# Reshaping an antibody against prefoldin subunit 4

The surface this antibody covers on eukaryotic prefoldin subunit 4 is helical and rich in acidic side chains, with polar and hydrophobic residues scattered among them.

Target sequence: MQNARLLKKEDEVDVDVNWEDQQRINKFGRLNQRVHELEADIGRWQEELDNLEDASTEVLMADDDDALRFQIGEVFVMLPADEVEARIEALQEETEAKVTAAEAEIETLREALAELKVVLYGKFKNSINLEES

Starting antibody Fv: VH: EVQLVESGAEVKKPGASVKVSCKASGYFSYTIRLTWVRQAPGQGLEWMGWIYPLTGKTNYAQRLQGRVTMTTDTSTSTAYMELRSLRSDDTAVYYCARDQRGGGPIRPRYLDPWGQGTLVTVSS VL: DIQMTQSPSSLSASVGDRVTITCRASQSIAILLNWYQQKPGKAPKLLISAASTLHSGVPSRFSGSGSGTDFTLTISSLQPDDFATYYCQQVLQTPRTFGQGTKLEIK

Modelled complex:
Amino acid sequence: MQNARLLKKEDEVDVDVNWEDQQRINKFGRLNQRVHELEADIGRWQEELDNLEDASTEVLMADDDDALRFQIGEVFVMLPADEVEARIEALQEETEAKVTAAEAEIETLREALAELKVVLYGKFKNSINLEES
Amino acid sequence: EVQLVESGAEVKKPGASVKVSCKASGYFSYTIRLTWVRQAPGQGLEWMGWIYPLTGKTNYAQRLQGRVTMTTDTSTSTAYMELRSLRSDDTAVYYCARDQRGGGPIRPRYLDPWGQGTLVTVSS
Amino acid sequence: DIQMTQSPSSLSASVGDRVTITCRASQSIAILLNWYQQKPGKAPKLLISAASTLHSGVPSRFSGSGSGTDFTLTISSLQPDDFATYYCQQVLQTPRTFGQGTKLEIK
Repeated sequence: MQNARLLKKEDEVDVDVNWEDQQRINKFGRLNQRVHELEADIGRWQEELDNLEDASTEVLMADDDDALRFQIGEVFVMLPADEVEARIEALQEETEAKVTAAEAEIETLREALAELKVVLYGKFKNSINLEES
Repeated sequence: EVQLVESGAEVKKPGASVKVSCKASGYFSYTIRLTWVRQAPGQGLEWMGWIYPLTGKTNYAQRLQGRVTMTTDTSTSTAYMELRSLRSDDTAVYYCARDQRGGGPIRPRYLDPWGQGTLVTVSS
Repeated sequence: DIQMTQSPSSLSASVGDRVTITCRASQSIAILLNWYQQKPGKAPKLLISAASTLHSGVPSRFSGSGSGTDFTLTISSLQPDDFATYYCQQVLQTPRTFGQGTKLEIK
């Protein structure tokens, strides 16, 4: 969860940790966890996009006259091919927007994490480990 | 605008391995997929496979299964293609290319941009 | 695997000519076909995606048509910059195979 830690051995600098330092350490942990959560979400959305690409291909190869089975929630309904295509496109656009938004949030979070690293390493030097993985 | 810069030419002996790098001008994004394509001298283009750089998911051409490995180093924005057990017919220019979806209702994949290519020569 | 066959393998033409290159798929690929241009010593460049969609920055003298198994790339009035090798590629399924290429030379 929190990846920021104070080291305790021979490379340590003897400095006091004040309230503001503790808040920065806690913030680093929270932001880093949020990055990991967003990365997991993107992975699931990528898988969904790959599945939608396969579905789009199936619609393209289907007979023009055939109604196609399409899942809405837990049920399947029979829809014309052009309506299935439109619904697949809408789902692709929605999911791509989620990936793009999450990616933008990650970029903002990584900038904030980098700023925290500068401040914390500047004060604590080798007494702290700021692991982002 | 993304640019892809590949590593320099290599000369290898049969049975060796080669690892070609492809450095992107910016960070990889989760929407980016990279495709590797090779071209033997005087011949056409052969699709080798793709990788999603940030998740590591791959898909390889069946002809190359067991000999090819595609990887990434996200800290350097660099993708790698390793081909093992080289044969003389592996002599080719090896390209990386960004594999992206088009707009519109169908959204098929296409390759743009391409790296400049890496010549790998396999000779005894 | 889907085989892609281009015709002709090579072609000589003059500046100003109308040029037609064909690509045939071994099975229907709907409109899932791209066209690339490659000059000697350079990487390929995308010209057309989805059989007929002109890629950004590509001159309007290039056009594509076709669906199913038969596809055509047309250059309406050949320019000196157009002498190159042209490849089609199917993108229905893996492996995403290319045609063998059509070399367009100056006459």

HC and LC mark the antibody's heavy and light chains, each numbered sequentially. All structures and effects on binding come from computational prediction, and none is measured. Each variant is built on the running best, initially the starting antibody, and compared with it.

## The heavy-chain loops and the light-chain edge

The first variant swaps HC Tyr52 to Gly, HC Pro105 to Leu and LC Leu32 to Trp. HC Tyr52 lies against target Gln46 and hydrogen-bonds to Asp50, HC Pro105 grazes target Glu85 and Glu89, and LC Leu32 rests on target Leu60. Predicted binding deteriorates sharply. No reliable bound arrangement emerges, so the lost ring, the freer backbone and the added bulk are all possible causes.

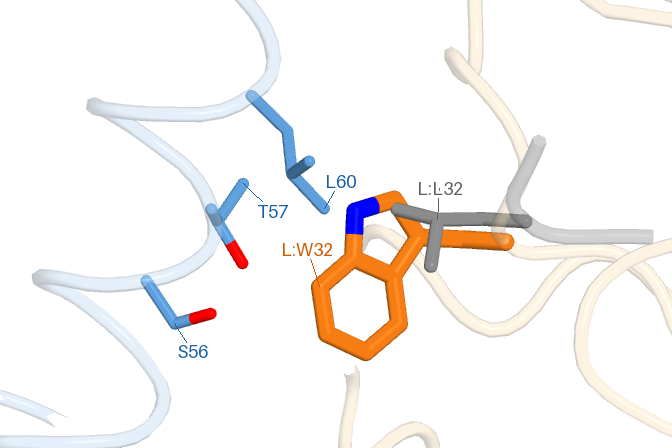
LC Leu32 to Trp near target Ser56, Thr57 and Leu60, with the old side chain gray, the new one orange and target residues blue. Here and below, any dashes link polar atoms that lie close in one sampled model; some don't hold up in repeat predictions, and the text doesn't count them.

Next come HC Tyr30 to Val and HC Tyr52 to Gln. HC Tyr30, in CDR-H1, packs against target Ile42 and Glu103 and makes backbone hydrogen bonds with Gln46 and Glu103, while HC Tyr52 meets Gln46 and Asp50. Were the binder to take on both swaps, the predicted result would be an improvement in binding.

HC Val30 has no lasting contact, and HC Gln52 keeps only target Gln46. However, HC Arg33 replaces HC Lys57 in a salt bridge with target Asp50, and HC Leu54 settles on target Glu39 and Ile42. Smaller side chains may let these neighbors approach. The pair joins the running best.

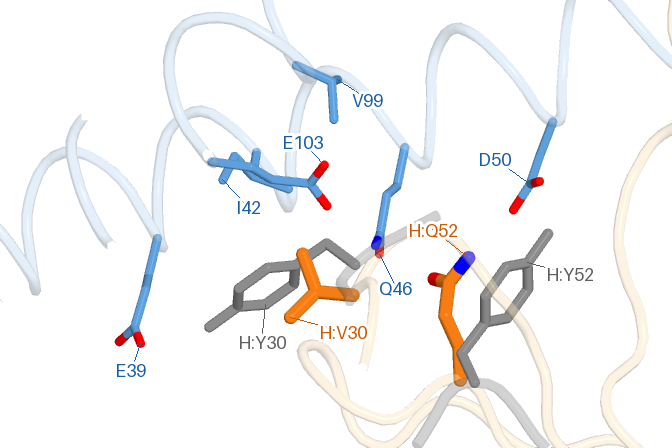
HC Tyr30 to Val and HC Tyr52 to Gln, with target Glu39, Ile42, Gln46, Asp50 and Glu103.

HC Leu54 to Lys alters that new contact with target Glu39 and Ile42. It comes with LC Ala30 to Met, at a position touching target Leu60. This variant's modelled binding underperforms the running best. The antibody sits differently: HC Lys54 finds no stable partner, and LC Met30 lies against target Arg87, Ala90 and Leu91. A positive charge near an acid apparently does not guarantee a salt bridge.

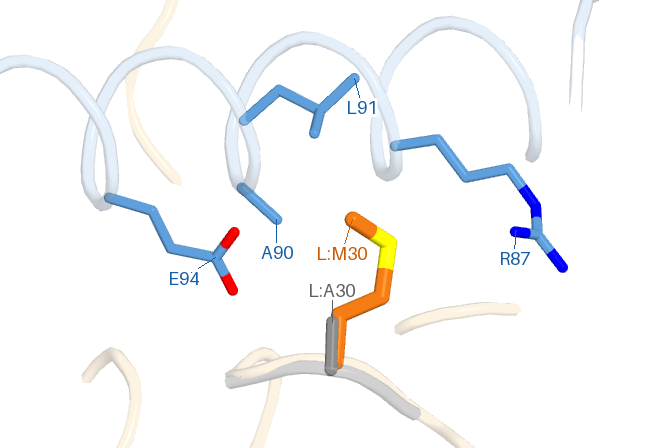
LC Ala30 to Met near target Arg87, Ala90 and Leu91, with the old binder laid onto the new pose.

## Around target Asp50, Glu53 and Leu60

HC Thr55, in CDR-H2, touches target Gly43, while HC Arg109, in CDR-H3, forms salt bridges with target Asp50 and Glu53. With HC Thr55 to Leu and HC Arg109 to Tyr, computed binding falls far below the running best. The complex has no dependable pose. Lost charge and crowding against the helix could both contribute.

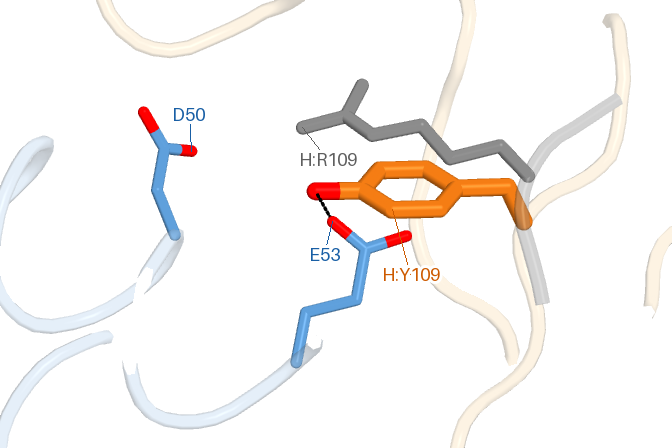
HC Arg109 to Tyr, with target Asp50 and Glu53.

HC Arg109 to Tyr alone tests the partner of those two acids. The expected result is a loss of binding, though less than with HC Leu55 included. The ring still lies against target Glu53 but cannot form salt bridges. HC Arg101 also leaves target Leu49, Asp50 and Glu53 for Glu96, suggesting that the two arginines hold their places together.

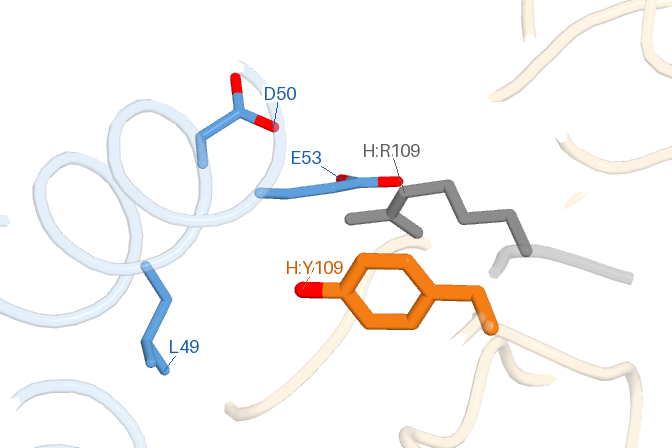
HC Arg109 to Tyr, with target Leu49, Asp50 and Glu53.

Another variant combines HC Leu54 to Phe, HC Arg101 to Lys and LC Leu32 to Thr. The leucines cover target Glu39 and Ile42, and Leu60, respectively, while HC Arg101 contacts target Leu49 and pairs with Asp50 and Glu53. Its predicted binding underperforms the running best.

HC Phe54 keeps only target Ile42, LC Thr32 scarcely reaches Leu60, and HC Lys101 turns to Glu96. HC Arg109 loses target Asp50 as well. Lysine may span two acids less well than arginine's broad guanidinium group, though no swap is isolated here.

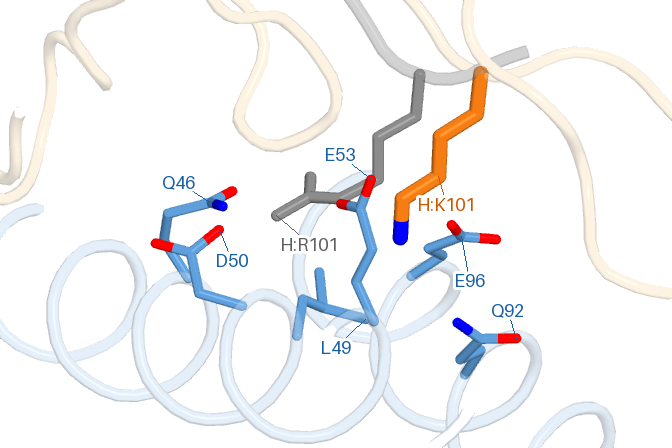
HC Arg101 to Lys, with target Leu49, Asp50, Glu53 and Glu96.

LC Ile29 to Val trims a CDR-L1 residue that only brushes target Met61. Modelled binding deteriorates. The faint contact disappears, and across the interface HC Leu54 leaves target Glu39 and Ile42 while HC Val30 and Thr31 gain contacts. The local change explains little, although the isoleucine may support its loop and thereby the antibody's orientation.

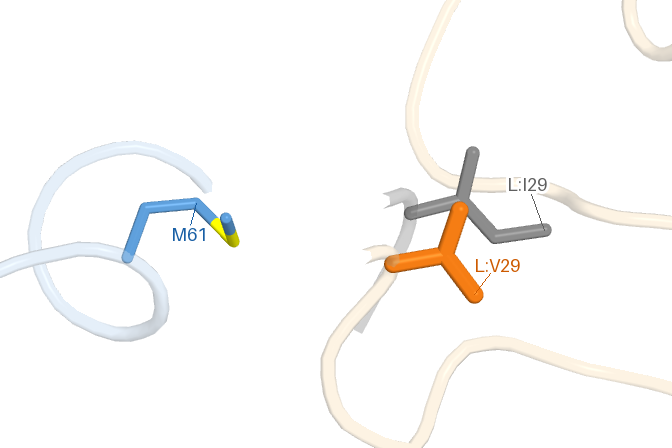
LC Ile29 to Val, with target Met61.

Were the binder to take on HC Arg109 to Phe, again changing the partner of target Asp50 and Glu53, the computed result would be weaker binding. No trustworthy pose is found. Since tyrosine also loses here, the position probably needs positive charge more than a ring.

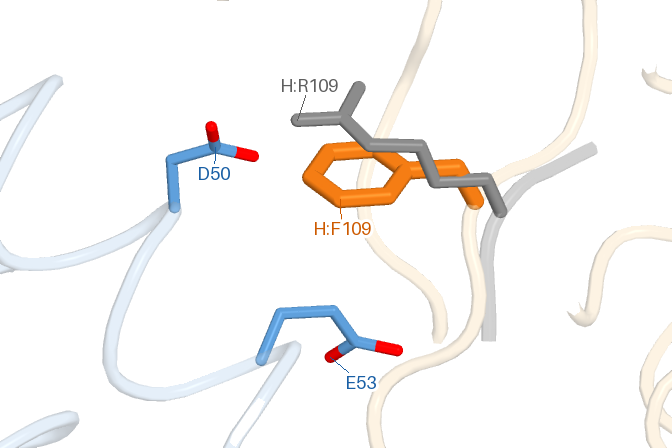
HC Arg109 to Phe, with target Asp50 and Glu53.

HC Arg107 to Lys, LC Ser28 to Phe and LC Leu32 to Arg are tried together. HC Arg107 hydrogen-bonds to target Gln92 and pairs with Glu96, LC Ser28 skims target Met61, and LC Leu32 covers target Leu60. The variant's predicted binding greatly underperforms the running best, and its placement is uncertain. A charge beside hydrophobic Leu60 is one plausible liability among the three swaps.

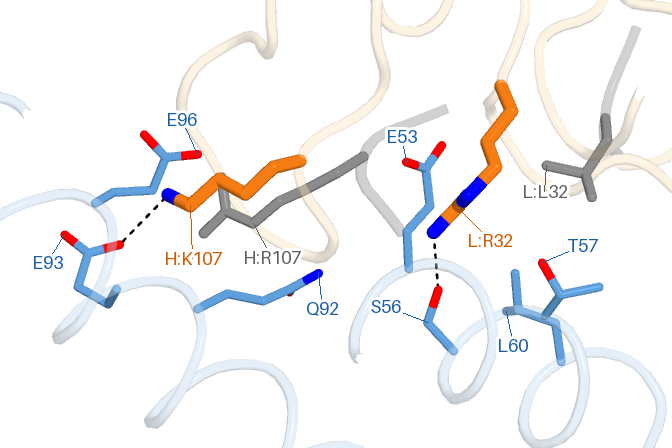
HC Arg107 to Lys and LC Leu32 to Arg, with target Glu53, Leu60, Gln92 and Glu96.

The next combination is HC Gln52 to Phe, LC Ile29 to Val and LC Leu32 to Thr, at positions facing target Gln46, Met61 and Leu60, respectively. Expected binding deteriorates. HC Phe52 still meets target Gln46, but neither shortened LC residue holds a contact. LC Val29 already loses on its own, so the phenylalanine need not be at fault.

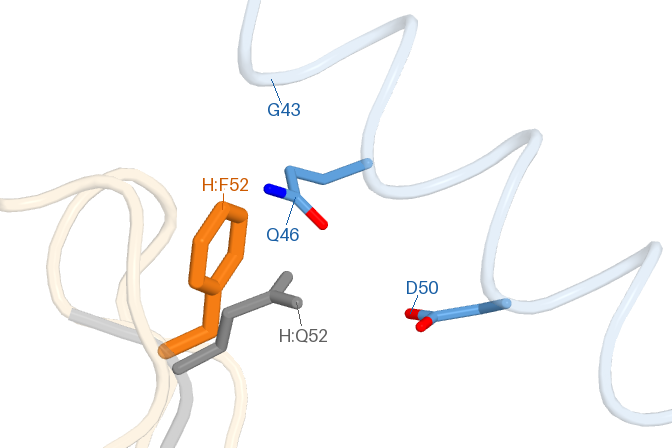
HC Gln52 to Phe, with target Gly43, Gln46 and Asp50.

HC Thr31 to Val changes a residue lightly touching target Gln46 and Glu103, and HC Arg101 to Lys revisits the contact with target Leu49, Asp50 and Glu53. Together they bring a predicted loss of binding. HC Val31 reaches target Val99, and HC Gln52 gains a hydrogen bond to Asp50, but HC Lys101 forms no salt bridge. Both lysine variants thus give up the central acids, which points toward arginine without proving the case.

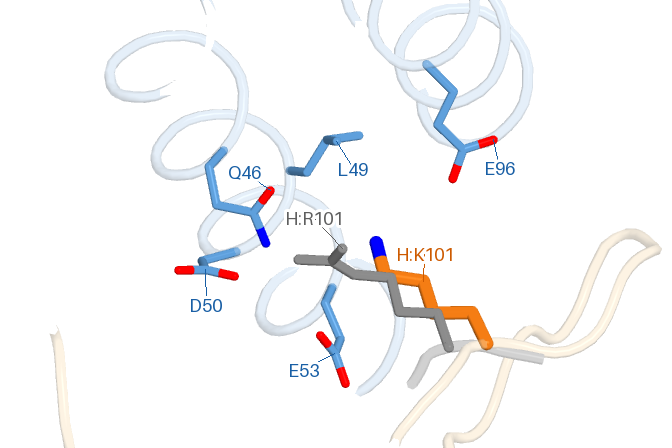
HC Arg101 to Lys, with target Leu49, Asp50, Glu53 and Glu96.

## CDR-H1 and its neighbors

HC Val30 to Ile, HC Pro53 to Met and HC Thr58 to Ser alter three residues with no persistent target contact. This variant's computed binding outperforms the running best. HC Ile30 reaches target Ile106, HC Thr31 packs against target Glu103, and HC Lys57 regains target Asp50. HC Met53 and Ser58 make no stable contact. Longer hydrophobic reach may help, as may a change in CDR-H2 shape after removing proline. All three swaps carry forward.

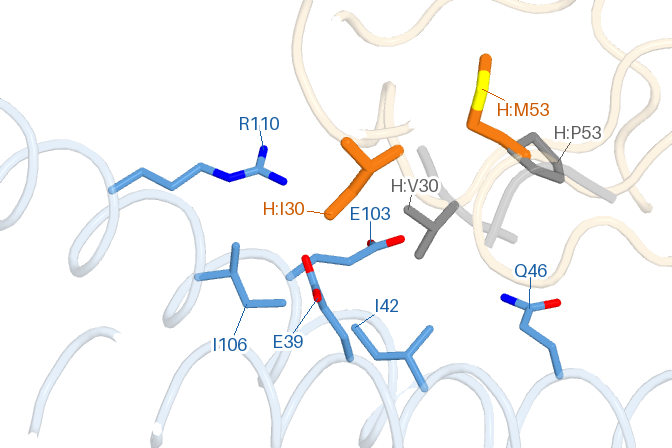
HC Val30 to Ile and HC Pro53 to Met, with target Ile42, Glu103 and Ile106.

HC Ile30 to Tyr, at the contact with target Ile106, is paired with HC Met53 to Phe, where the old residue has no regular partner. Predicted binding holds steady. HC Tyr30 covers target Ile42 and Ile106, while HC Phe53 stays unengaged. Target Glu103 gains hydrogen bonds from HC Tyr27, Ser29 and the Tyr30 backbone but loses HC Thr31, so gains and losses may cancel. The running best is unchanged.

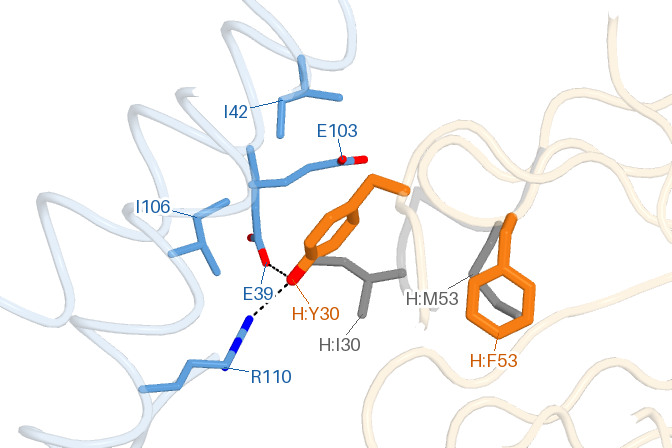
HC Ile30 to Tyr and HC Met53 to Phe, with target Ile42, Glu103 and Ile106.

Were the binder to take on HC Ile30 to Tyr alone, replacing the side chain on target Ile106, the modelled result would be an improvement in binding. Tyrosine now lies against target Glu39 and hydrogen-bonds to Glu39 and Arg110, while HC Phe28 takes over target Ile106. HC Thr31 and Lys57 lose their links to target Glu103 and Asp50.

The swap is kept. It restores the starting residue with different partners, so tyrosine's value seems to depend on the neighboring CDR-H2. Here HC Met53 suits it better than Phe.

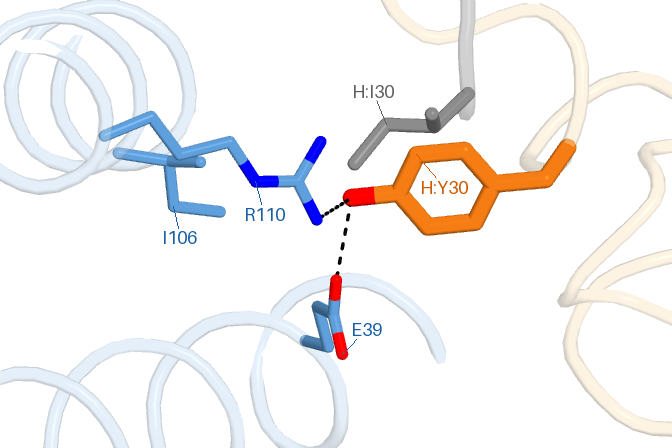
HC Ile30 to Tyr, with target Glu39, Ile106 and Arg110.

## CDR-H3 at target Gln92 and Glu96

HC Arg107 to Ile replaces the residue that hydrogen-bonds to target Gln92 and forms a salt bridge with Glu96. The variant's expected binding underperforms the running best. Isoleucine holds no contact, probably because it is too short and nonpolar for these partners. CDR-H1 shifts too, with HC Phe28 leaving target Glu103 and Ile106.

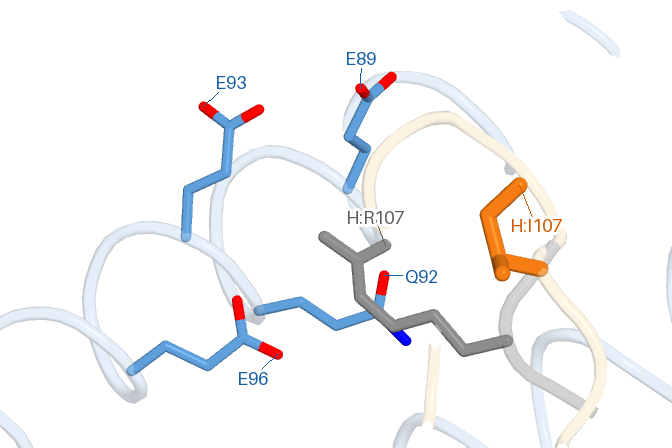
HC Arg107 to Ile, with target Gln92 and Glu96.

## What this surface asks of a binder

The best design differs from the start by HC Tyr52 to Gln, HC Pro53 to Met and HC Thr58 to Ser. Its predicted binding is far better, with moderate confidence in the modelled interface.

Final antibody: VH: EVQLVESGAEVKKPGASVKVSCKASGYFSYTIRLTWVRQAPGQGLEWMGWIQMLTGKSNYAQRLQGRVTMTTDTSTSTAYMELRSLRSDDTAVYYCARDQRGGGPIRPRYLDPWGQGTLVTVSS VL: DIQMTQSPSSLSASVGDRVTITCRASQSIAILLNWYQQKPGKAPKLLISAASTLHSGVPSRFSGSGSGTDFTLTISSLQPDDFATYYCQQVLQTPRTFGQGTKLEIK

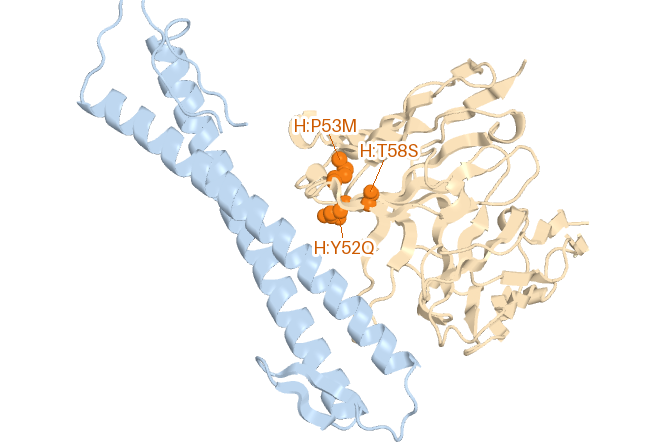
The final complex, with the target pale blue, the binder pale orange and side chains that differ from the start as orange spheres.

The predictions favor arginines over the acidic center: HC Arg101 and Arg109 on target Asp50 and Glu53, HC Arg33 on Asp50, and HC Arg107 on Gln92 and Glu96. At one end they favor HC Tyr30 hydrogen-bonding to target Glu39 and Arg110, HC Phe28 on target Ile106, HC Leu54 on Ile42 and a small HC Thr55 against Gly43. At the other, they favor keeping nonpolar LC Ala30, Leu32 and Leu92 over target Leu60 and Met61, with LC Ile29 intact.

They argue against uncharged replacements for HC Arg107 or Arg109 and against shortening LC Ile29. More tentatively, because these swaps come only in combinations, they disfavor lysine in place of the CDR-H3 arginines, extra bulk at HC position 55, and replacing HC Leu54 or LC Leu32.